# Engineering a nanobody against NESP55

The target is neuroendocrine-specific golgi family protein P55 (NESP55) from Methylobacteriaceae.

Target sequence: MREFLVSFHKVVSDDTGHDHRVLQQSVLVRADSNAAALVEAKTLFCRQRGIGDWSLRADTCDIAEIADLAA

Starting nanobody, numbered sequentially along the chain: EVQLLESGGGEVQPGGSLRLSCAASGFTFSSAHLSWYRQAPGKQREWVSTIISSGITIYAESVKGRFTISRDNAKNTLYLQMSSLRAEDTAVYYCAKAKGRTLVIGPGAKTEYYWGQGTLVTVKP

The two are predicted to dock like this:
């Protein structure tokens, strides 16, 4: 099992019209692939917020693989 | 058993700096994802920062650019370097290690943690 960090951001415009990415949440998941990790992370993000579609609360979703977590 | 012990809290003037430490034991430190939380009087405990086992760091918007999370795997110690301190940073600061394998990080995240006892940081008015 591989471990992934999936991060969800909103893009917010400031008073000068410049965009900024504001972290909504990051999710650490264990999965066998990037695709599986994205599916699981989107599910958890939605569950945490009580929504059916992650894009209702975030504009971008980024994935990075990381080392295994030791218990 | 998991043990987390914070230190380094104290009183500081606005604009000042402090470094908090968290001595950890009872788990493989180098493979752990570790967080700082804080709780101001009358408020809920809030997420401050997380460092991933790989070294990736994540910060709350309110502290980004002022606080630096770091770890020393040789000493089993987590740090929080705080700079440009403000009155609103006054809180008890807690070191945290997630109990489970799946971890949600960030504002409002619902994750179970092992907690330290906390160290008080007071920024004088």
């Amino acid at each position: 099992m591989r471990e992934f960090l999936v991060s969800f951001h909103k893009v917010v415009s400031d008073d000068t019209g410049h965009d900024h990415r504001v972290l909504q949440q990051s999710v650490l998941v264990r999965a066998d692939s990037n695709a599986a990790a994205l599916v699981e992370a989107k599910t958890l993000f939605c569950r945490q917020r009580g929504i059916g579609d992650w894009s209702l609360r975030a504009d971008t979703c980024d994935i990075a693989e990381i080392a295994d977590l030791a218990a | 058993e998991v043990q987390l012990l914070e230190s380094g809290g104290g009183e500081v003037q606005p604009g000042g700096s402090l470094r908090l430490s968290c001595a950890a034991s009872g788990f493989t430190f180098s493979s752990a994802h570790l967080s700082w939380y804080r709780q101001a009087p009358g408020k809920q405990r809030e997420w401050v920062s997380t460092i991933i086992s790989s070294g990736i760091t994540i910060y709350a918007e309110s502290v980004k650019g002022r606080f630096t999370i770091s770890r020393d795997n040789a000493k089993n110690t987590l740090y929080l370097q705080m700079s440009s301190l403000r009155a609103e940073d006054t809180a008890v600061y807690y070191c945290a290690k997630a109990k489970g394998r799946t971890l949600v990080i960030g504002p409002g995240a619902k994750t179970e943690y092992y907690w330290g006892q906390g160290t008080l940081v007071t920024v004088k008015p």

Every structure and effect described here comes from computational prediction, not from measurement.

## The binding loops and the target strand

The first mutant, Ser54Trp/Ile105Thr/Pro107Trp, is predicted to weaken binding greatly relative to the starting design, which remains the baseline. In that design, CDR2 residue Ser54 grazes target Ile66. In CDR3, Ile105 pairs backbones with target Ser26 and rests against target Leu28, while the Pro107 backbone hydrogen-bonds to target Gln25. The mutant cannot be placed reliably, so contacts do not reveal which substitution is responsible.

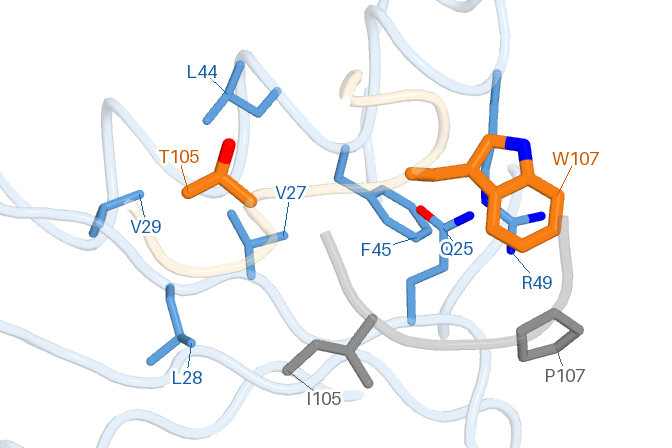
Pro107Trp and Ile105Thr are laid onto the baseline pose near target Gln25, Val27 and Leu28, with old side chains gray, new ones orange and target residues blue. Throughout, dashed lines are the polar contacts of just the one model drawn; only those that persist from model to model count as bonds in the text.

Arg101Ser leaves predicted binding essentially unchanged and is not kept. This CDR3 arginine lies against target Arg30, whereas serine has no stable partner. Relief of charge repulsion may be offset by lost packing, both here and between Ile105 and target Leu28.

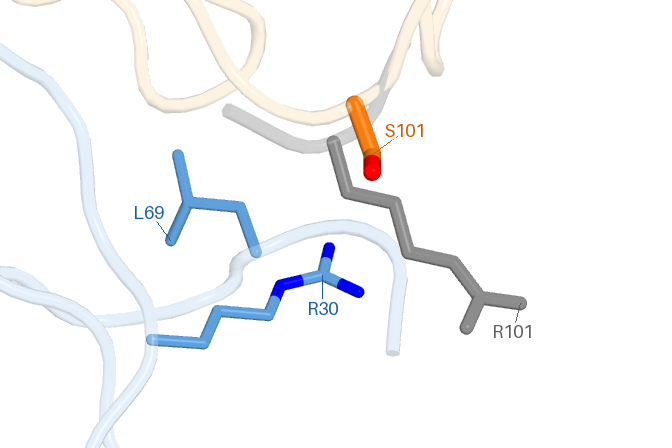
Arg101Ser is shown with target Arg30 and Leu69.

Ser31Gly, in CDR1, is also expected to make little difference. Neither residue makes a lasting contact with the target, and the baseline keeps serine.

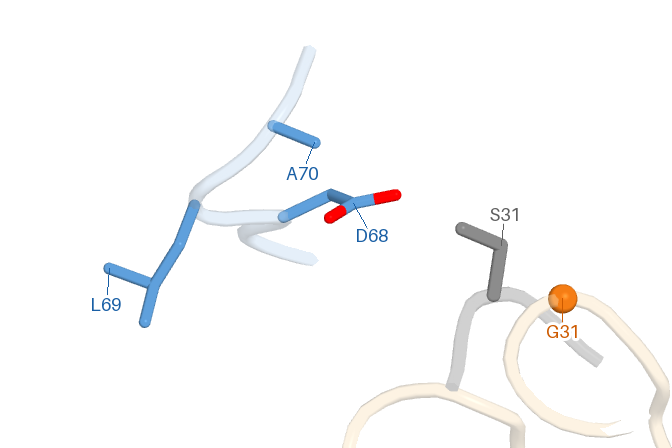
Ser31Gly is shown with target Asp68, Leu69 and Ala70.

With Ile52Val, the modelled interface improves, and this mutant becomes the baseline. Valine is one carbon smaller but retains the hydrophobic contacts with target Leu28 and Ile66, and nearby Ile56 now settles against target Leu5. The smaller side chain may let CDR2 sit more snugly.

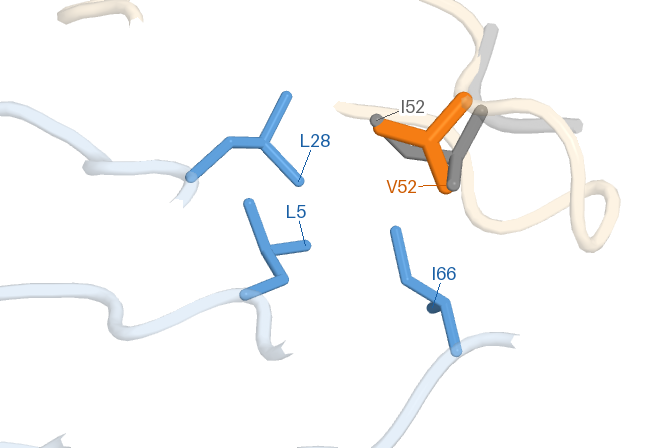
Ile52Val is shown with target Leu5, Leu28 and Ile66.

Ile56Val/Leu103Phe/Val104Leu has no appreciable effect on predicted binding and is set aside. Phe103 preserves the backbone pairing and packing with target Leu28, and Leu104 still meets target Gln25, Val27 and Gln48, but Val56 only brushes target Leu5. The backbone hydrogen bonds of Pro107 and Lys110 disappear, while Ile105 gains one to target Gln25 and Thr102 reaches target Val29. Gains and losses may cancel.

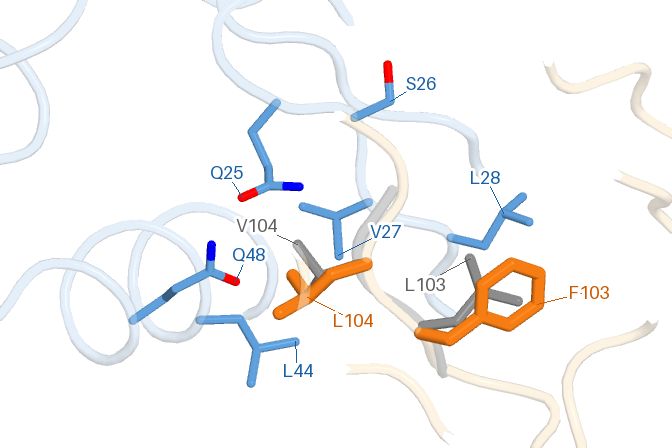
Val104Leu and Leu103Phe are shown with target Gln25, Val27, Leu28 and Gln48.

## CDR3 beside the target helix

Ser54Asp/Ile58Val/Val104Trp is predicted to impair binding severely. Asp54 adds a hydrogen bond to the backbone of target Ala67, and Trp104 extends to Leu44 on the target helix. However, Val58 withdraws from target Leu5 and Leu23, and Pro107 and Lys110 lose their backbone hydrogen bonds. The bulky indole may displace CDR3, although its effect cannot be separated from the CDR2 changes.

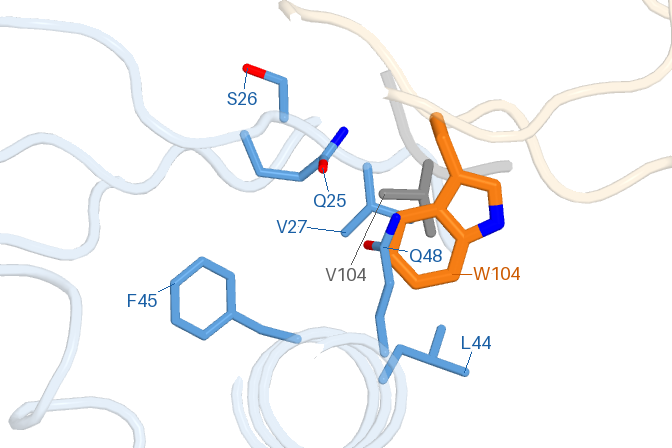
Val104Trp is shown with target Gln25, Val27, Leu44 and Gln48.

The modelled interface deteriorates sharply with Lys110His alone. The backbone of Lys110 hydrogen-bonds to target Gln48, but histidine finds no stable contact. The whole nanobody shifts, separating CDR1 residue His33 from target Glu3 and Leu28, and framework Trp47 from target Leu23. A side chain can apparently matter even where the bond comes from the backbone, perhaps by shaping the loop.

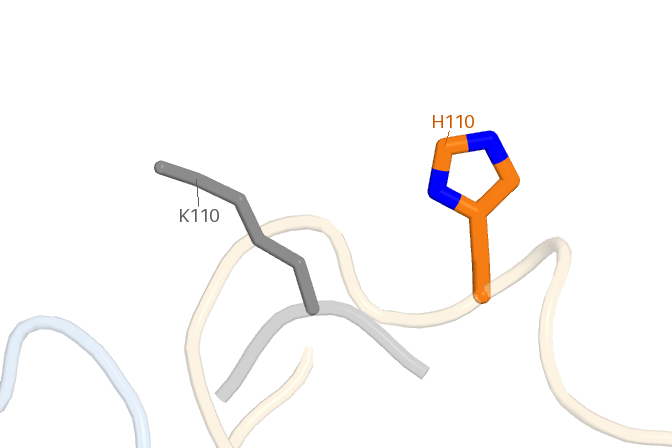
Lys110His is shown with the old binder laid onto the new pose and no target residue close enough to draw.

Thr102Ile/Val104Ile/Gly108Ser is expected to hurt binding considerably. Ile104 keeps the partners of valine, while Ile102 merely skims the target strand and helix, and Ser108 grazes target Gln48 and Arg49. The added bulk thus brings no firm new packing, and the bond from Pro107 to target Gln25 is lost, possibly through crowding of CDR3.

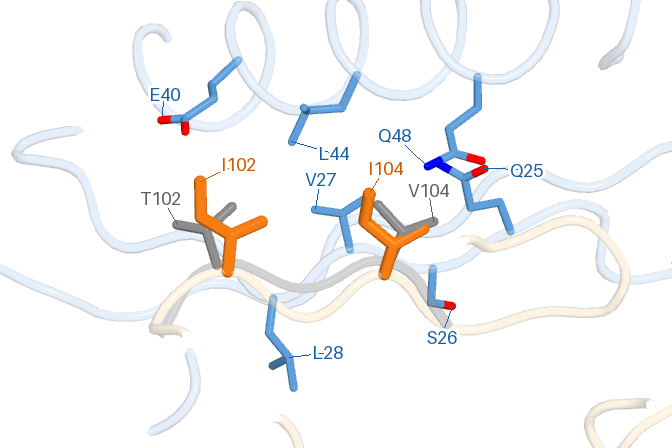
Val104Ile and Thr102Ile are shown with target Val27, Glu40, Leu44 and Gln48.

Val52Leu/Leu103Ile/Ile105Val is predicted to weaken binding drastically. All three positions lie against target Leu28 in the baseline, and residues 103 and 105 also pair with the backbone of that strand. Although each substitution is chemically conservative, the mutant has no dependable pose from which to read a cause.

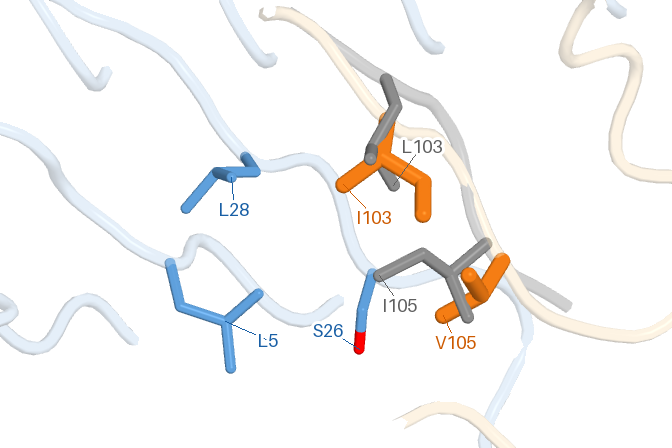
Ile105Val and Leu103Ile are shown with target Leu5, Ser26 and Leu28.

Ala109Tyr makes the modelled interface much worse. Alanine only lightly touches target Gln25 and Gln48, whereas tyrosine lies against target Gln48 and Arg49 and hydrogen-bonds to the latter. Meanwhile, Val104 leaves target Val27 and Gln48, and Pro107 loses its bond to target Gln25. The ring seems to gain its contacts by pulling the loop from more valuable ones.

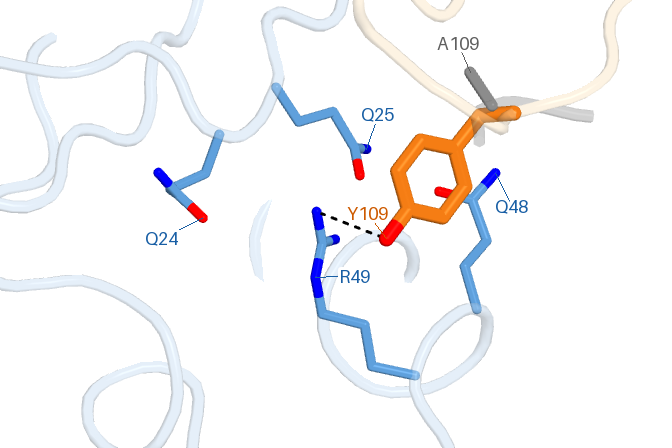
Ala109Tyr is shown with target Gln25, Gln48 and Arg49.

## Around target Leu5, Leu28 and Ile66

Ile56Leu is predicted to impair binding relative to the baseline, which still carries only Ile52Val. Both isomers contact target Leu5, and Thr102 even gains packing against target Leu44, so the contacts do not explain the decline.

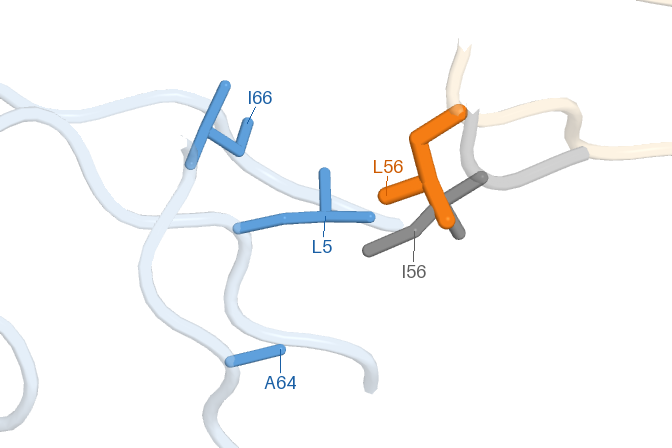
Ile56Leu is shown with target Leu5, Ala64 and Ile66.

Leu103Ile is predicted to strengthen binding and joins the baseline. The backbone pairing and side-chain contact with target Leu28 persist, and Thr102 meets target Leu44. Isoleucine branches at its β-carbon and favors an extended backbone, so it may steady this strand-like stretch of CDR3.

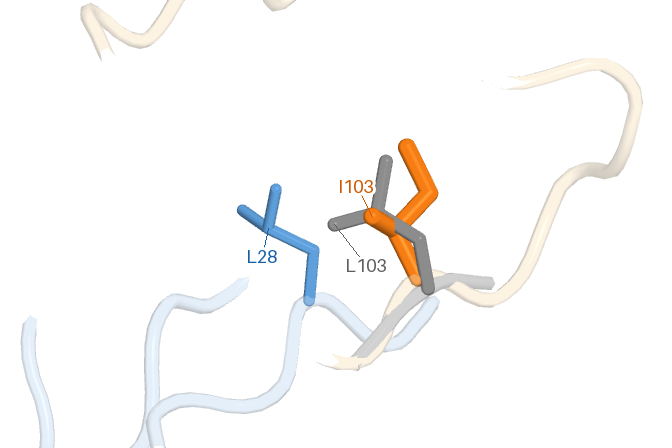
Leu103Ile is shown with target Leu28.

On this baseline, Val52Leu is expected to hurt binding badly. Leucine keeps target Leu28 but trades target Ile66 for Leu5, while Thr102 leaves target Leu44 and Pro107 loses its hydrogen bond. Since valine also outperforms isoleucine, the site appears to suit a compact side chain. This substitution may have contributed to the decline of Val52Leu/Leu103Ile/Ile105Val.

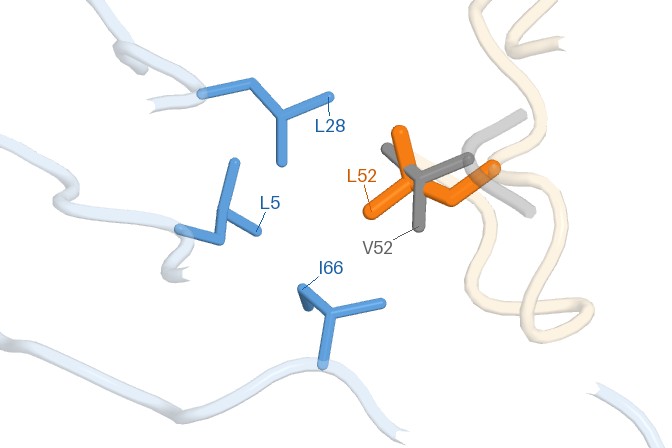
Val52Leu is shown with target Leu5, Leu28 and Ile66.

Ser54Ala/Ile56Val/Arg101Ser is predicted to improve binding, and all three substitutions are carried forward. Ile56 makes only glancing contacts in the preceding baseline, whereas Val56 nestles against target Ile66, Leu69 and Ala70, a hydrophobic helical patch. Ala54 touches target Ile66 more lightly than serine does, and Ser101 removes a positive charge beside target Arg30. Thr102 moves from target Leu44 to Val29, and His33 loses its hydrogen bond to target Glu3. The new helix packing is a plausible benefit, but this mutant does not isolate it.

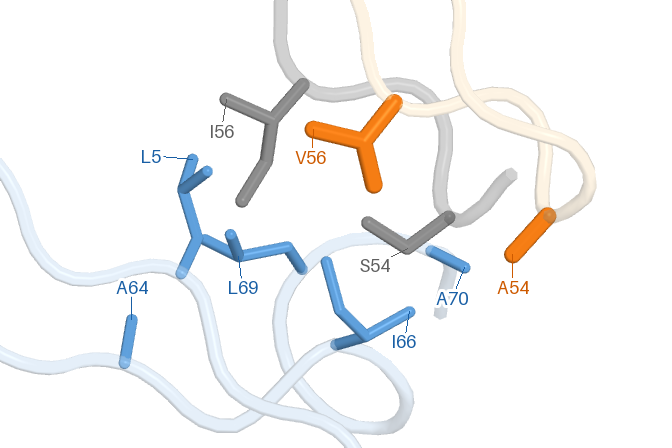
Ile56Val and Ser54Ala are shown with target Leu5, Ile66, Leu69 and Ala70.

## The strand edge and the flanking helices

Ile105Thr is predicted to impair binding profoundly. Isoleucine both packs against target Ser26 and pairs with its backbone, but the threonine mutant yields no trustworthy pose. Because threonine is also β-branched, branching alone seems insufficient, and the position probably needs hydrophobic bulk. The same substitution may have harmed the first mutant.

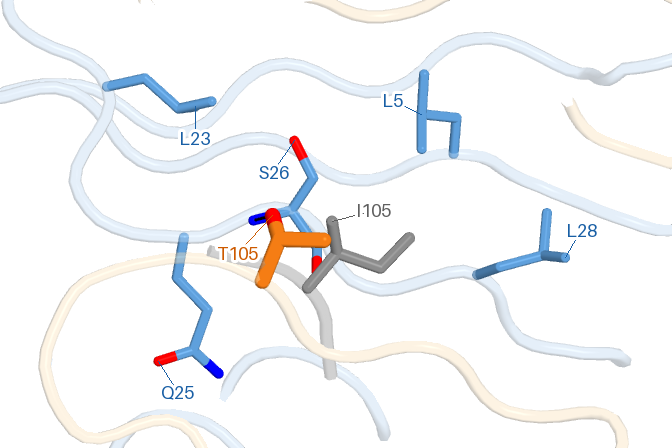
Ile105Thr is shown with target Leu5, Leu23, Ser26 and Leu28.

With Ala54Val/Ile103Leu/Ala109Ile, the modelled interface deteriorates markedly. Val54 presses against target Ile66 and Ala70, Ile109 meets target Gln25, and Leu103 retains the contacts with target Leu28. Yet Val56, Thr102 and Val104 lose target Ile66, Val29 and Val27, respectively. The enlarged side chains may displace their neighbors, and the mutant also reverses a favorable substitution at position 103.

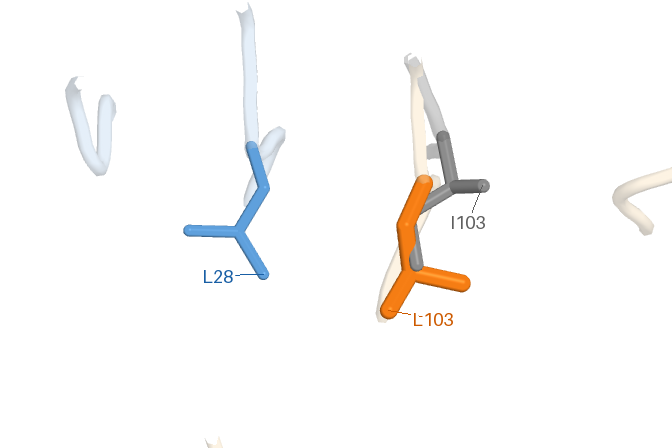
Ile103Leu is shown with target Leu28.

Val104Leu/Ala109Ser/Thr111Tyr is expected to hurt binding greatly. Leu104 retains target Val27 but gives up target Gln25 and Gln48, and Ser109 and Tyr111 lack even the light contacts of their predecessors. The backbone bonds of Pro107 and Lys110 also vanish. Since Leu104 is tolerated in an earlier combination, it cannot be assigned sole blame.

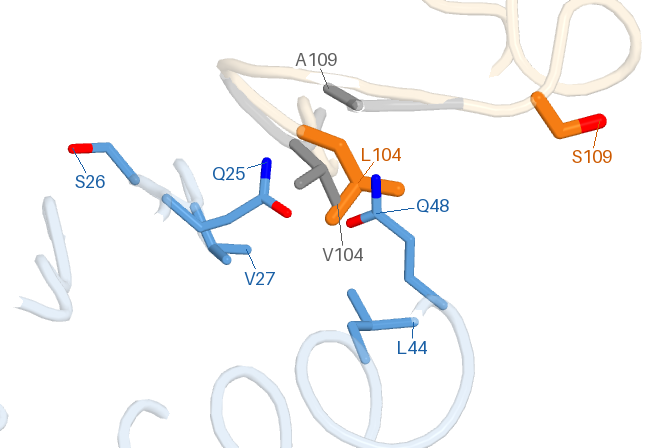
Val104Leu and Ala109Ser are shown with target Gln25, Val27 and Gln48.

The reversion Val56Ile is predicted to weaken binding substantially. Isoleucine returns to target Leu5 and abandons target Ile66, Leu69 and Ala70. This isolates the value of valine in the present baseline. In Ile56Val/Leu103Phe/Val104Leu, however, valine does not settle on that helix and there is no net gain, so its benefit may depend on accompanying residues such as Ala54.

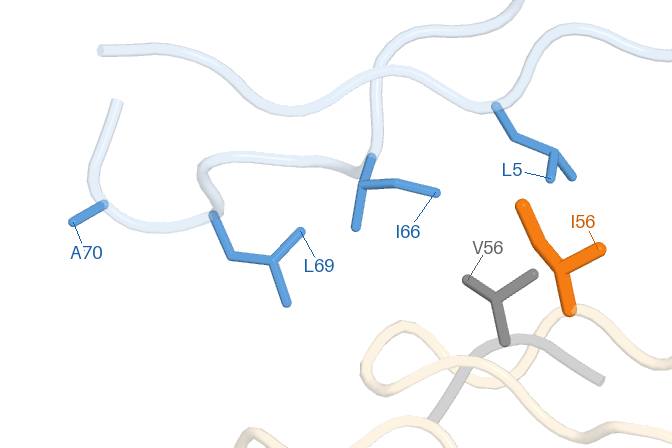
Val56Ile is shown with target Leu5, Ile66, Leu69 and Ala70.

## The interface as a whole

The best design carries Ile52Val/Ser54Ala/Ile56Val/Arg101Ser/Leu103Ile. Its interface is modelled with confidence, and it is predicted to bind far better than the starting nanobody.

Final sequence: EVQLLESGGGEVQPGGSLRLSCAASGFTFSSAHLSWYRQAPGKQREWVSTIVSAGVTIYAESVKGRFTISRDNAKNTLYLQMSSLRAEDTAVYYCAKAKGSTIVIGPGAKTEYYWGQGTLVTVKP

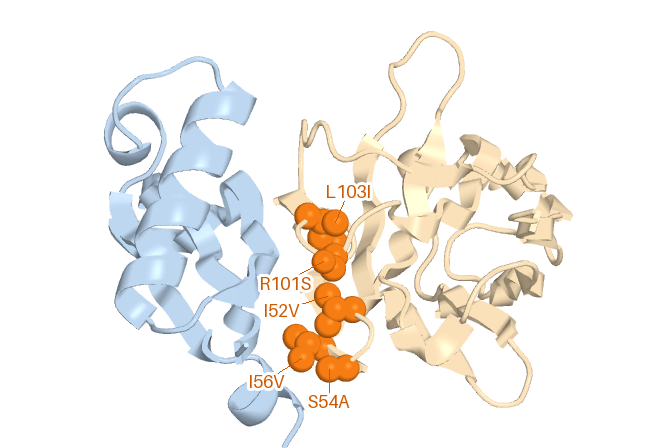
The final complex is shown with the target pale blue, the binder pale orange and the side chains that differ from the start as orange spheres.

The predictions favor a binder whose CDR3 runs along the target strand, pairing backbones at target Ser26 and Leu28. Hydrophobic, β-branched residues suit this stretch: Ile103 and Ile105 make the pairing, and Val104 fits among target Gln25, Val27 and Gln48. Pro107 and Lys110 add backbone hydrogen bonds to those glutamines, and a small alanine is favored at position 109.

In CDR2, the predictions prefer compact hydrophobic side chains, with Val52 against target Leu28 and Val56 against target Ile66, Leu69 and Ala70. His33, Trp47 and Ile58 extend the surface at target Leu28, Leu23 and Leu5, respectively. Ala54 and Ser101 are compatible with this arrangement, although neither is shown to help alone.

The predictions argue against leucine at 52 or 56, a return to isoleucine at 56, polar threonine at 105, tyrosine at 109 and histidine at 110. Added bulk is best avoided wherever its new contacts come at the cost of the close fit of CDR3 against the target strand and helix.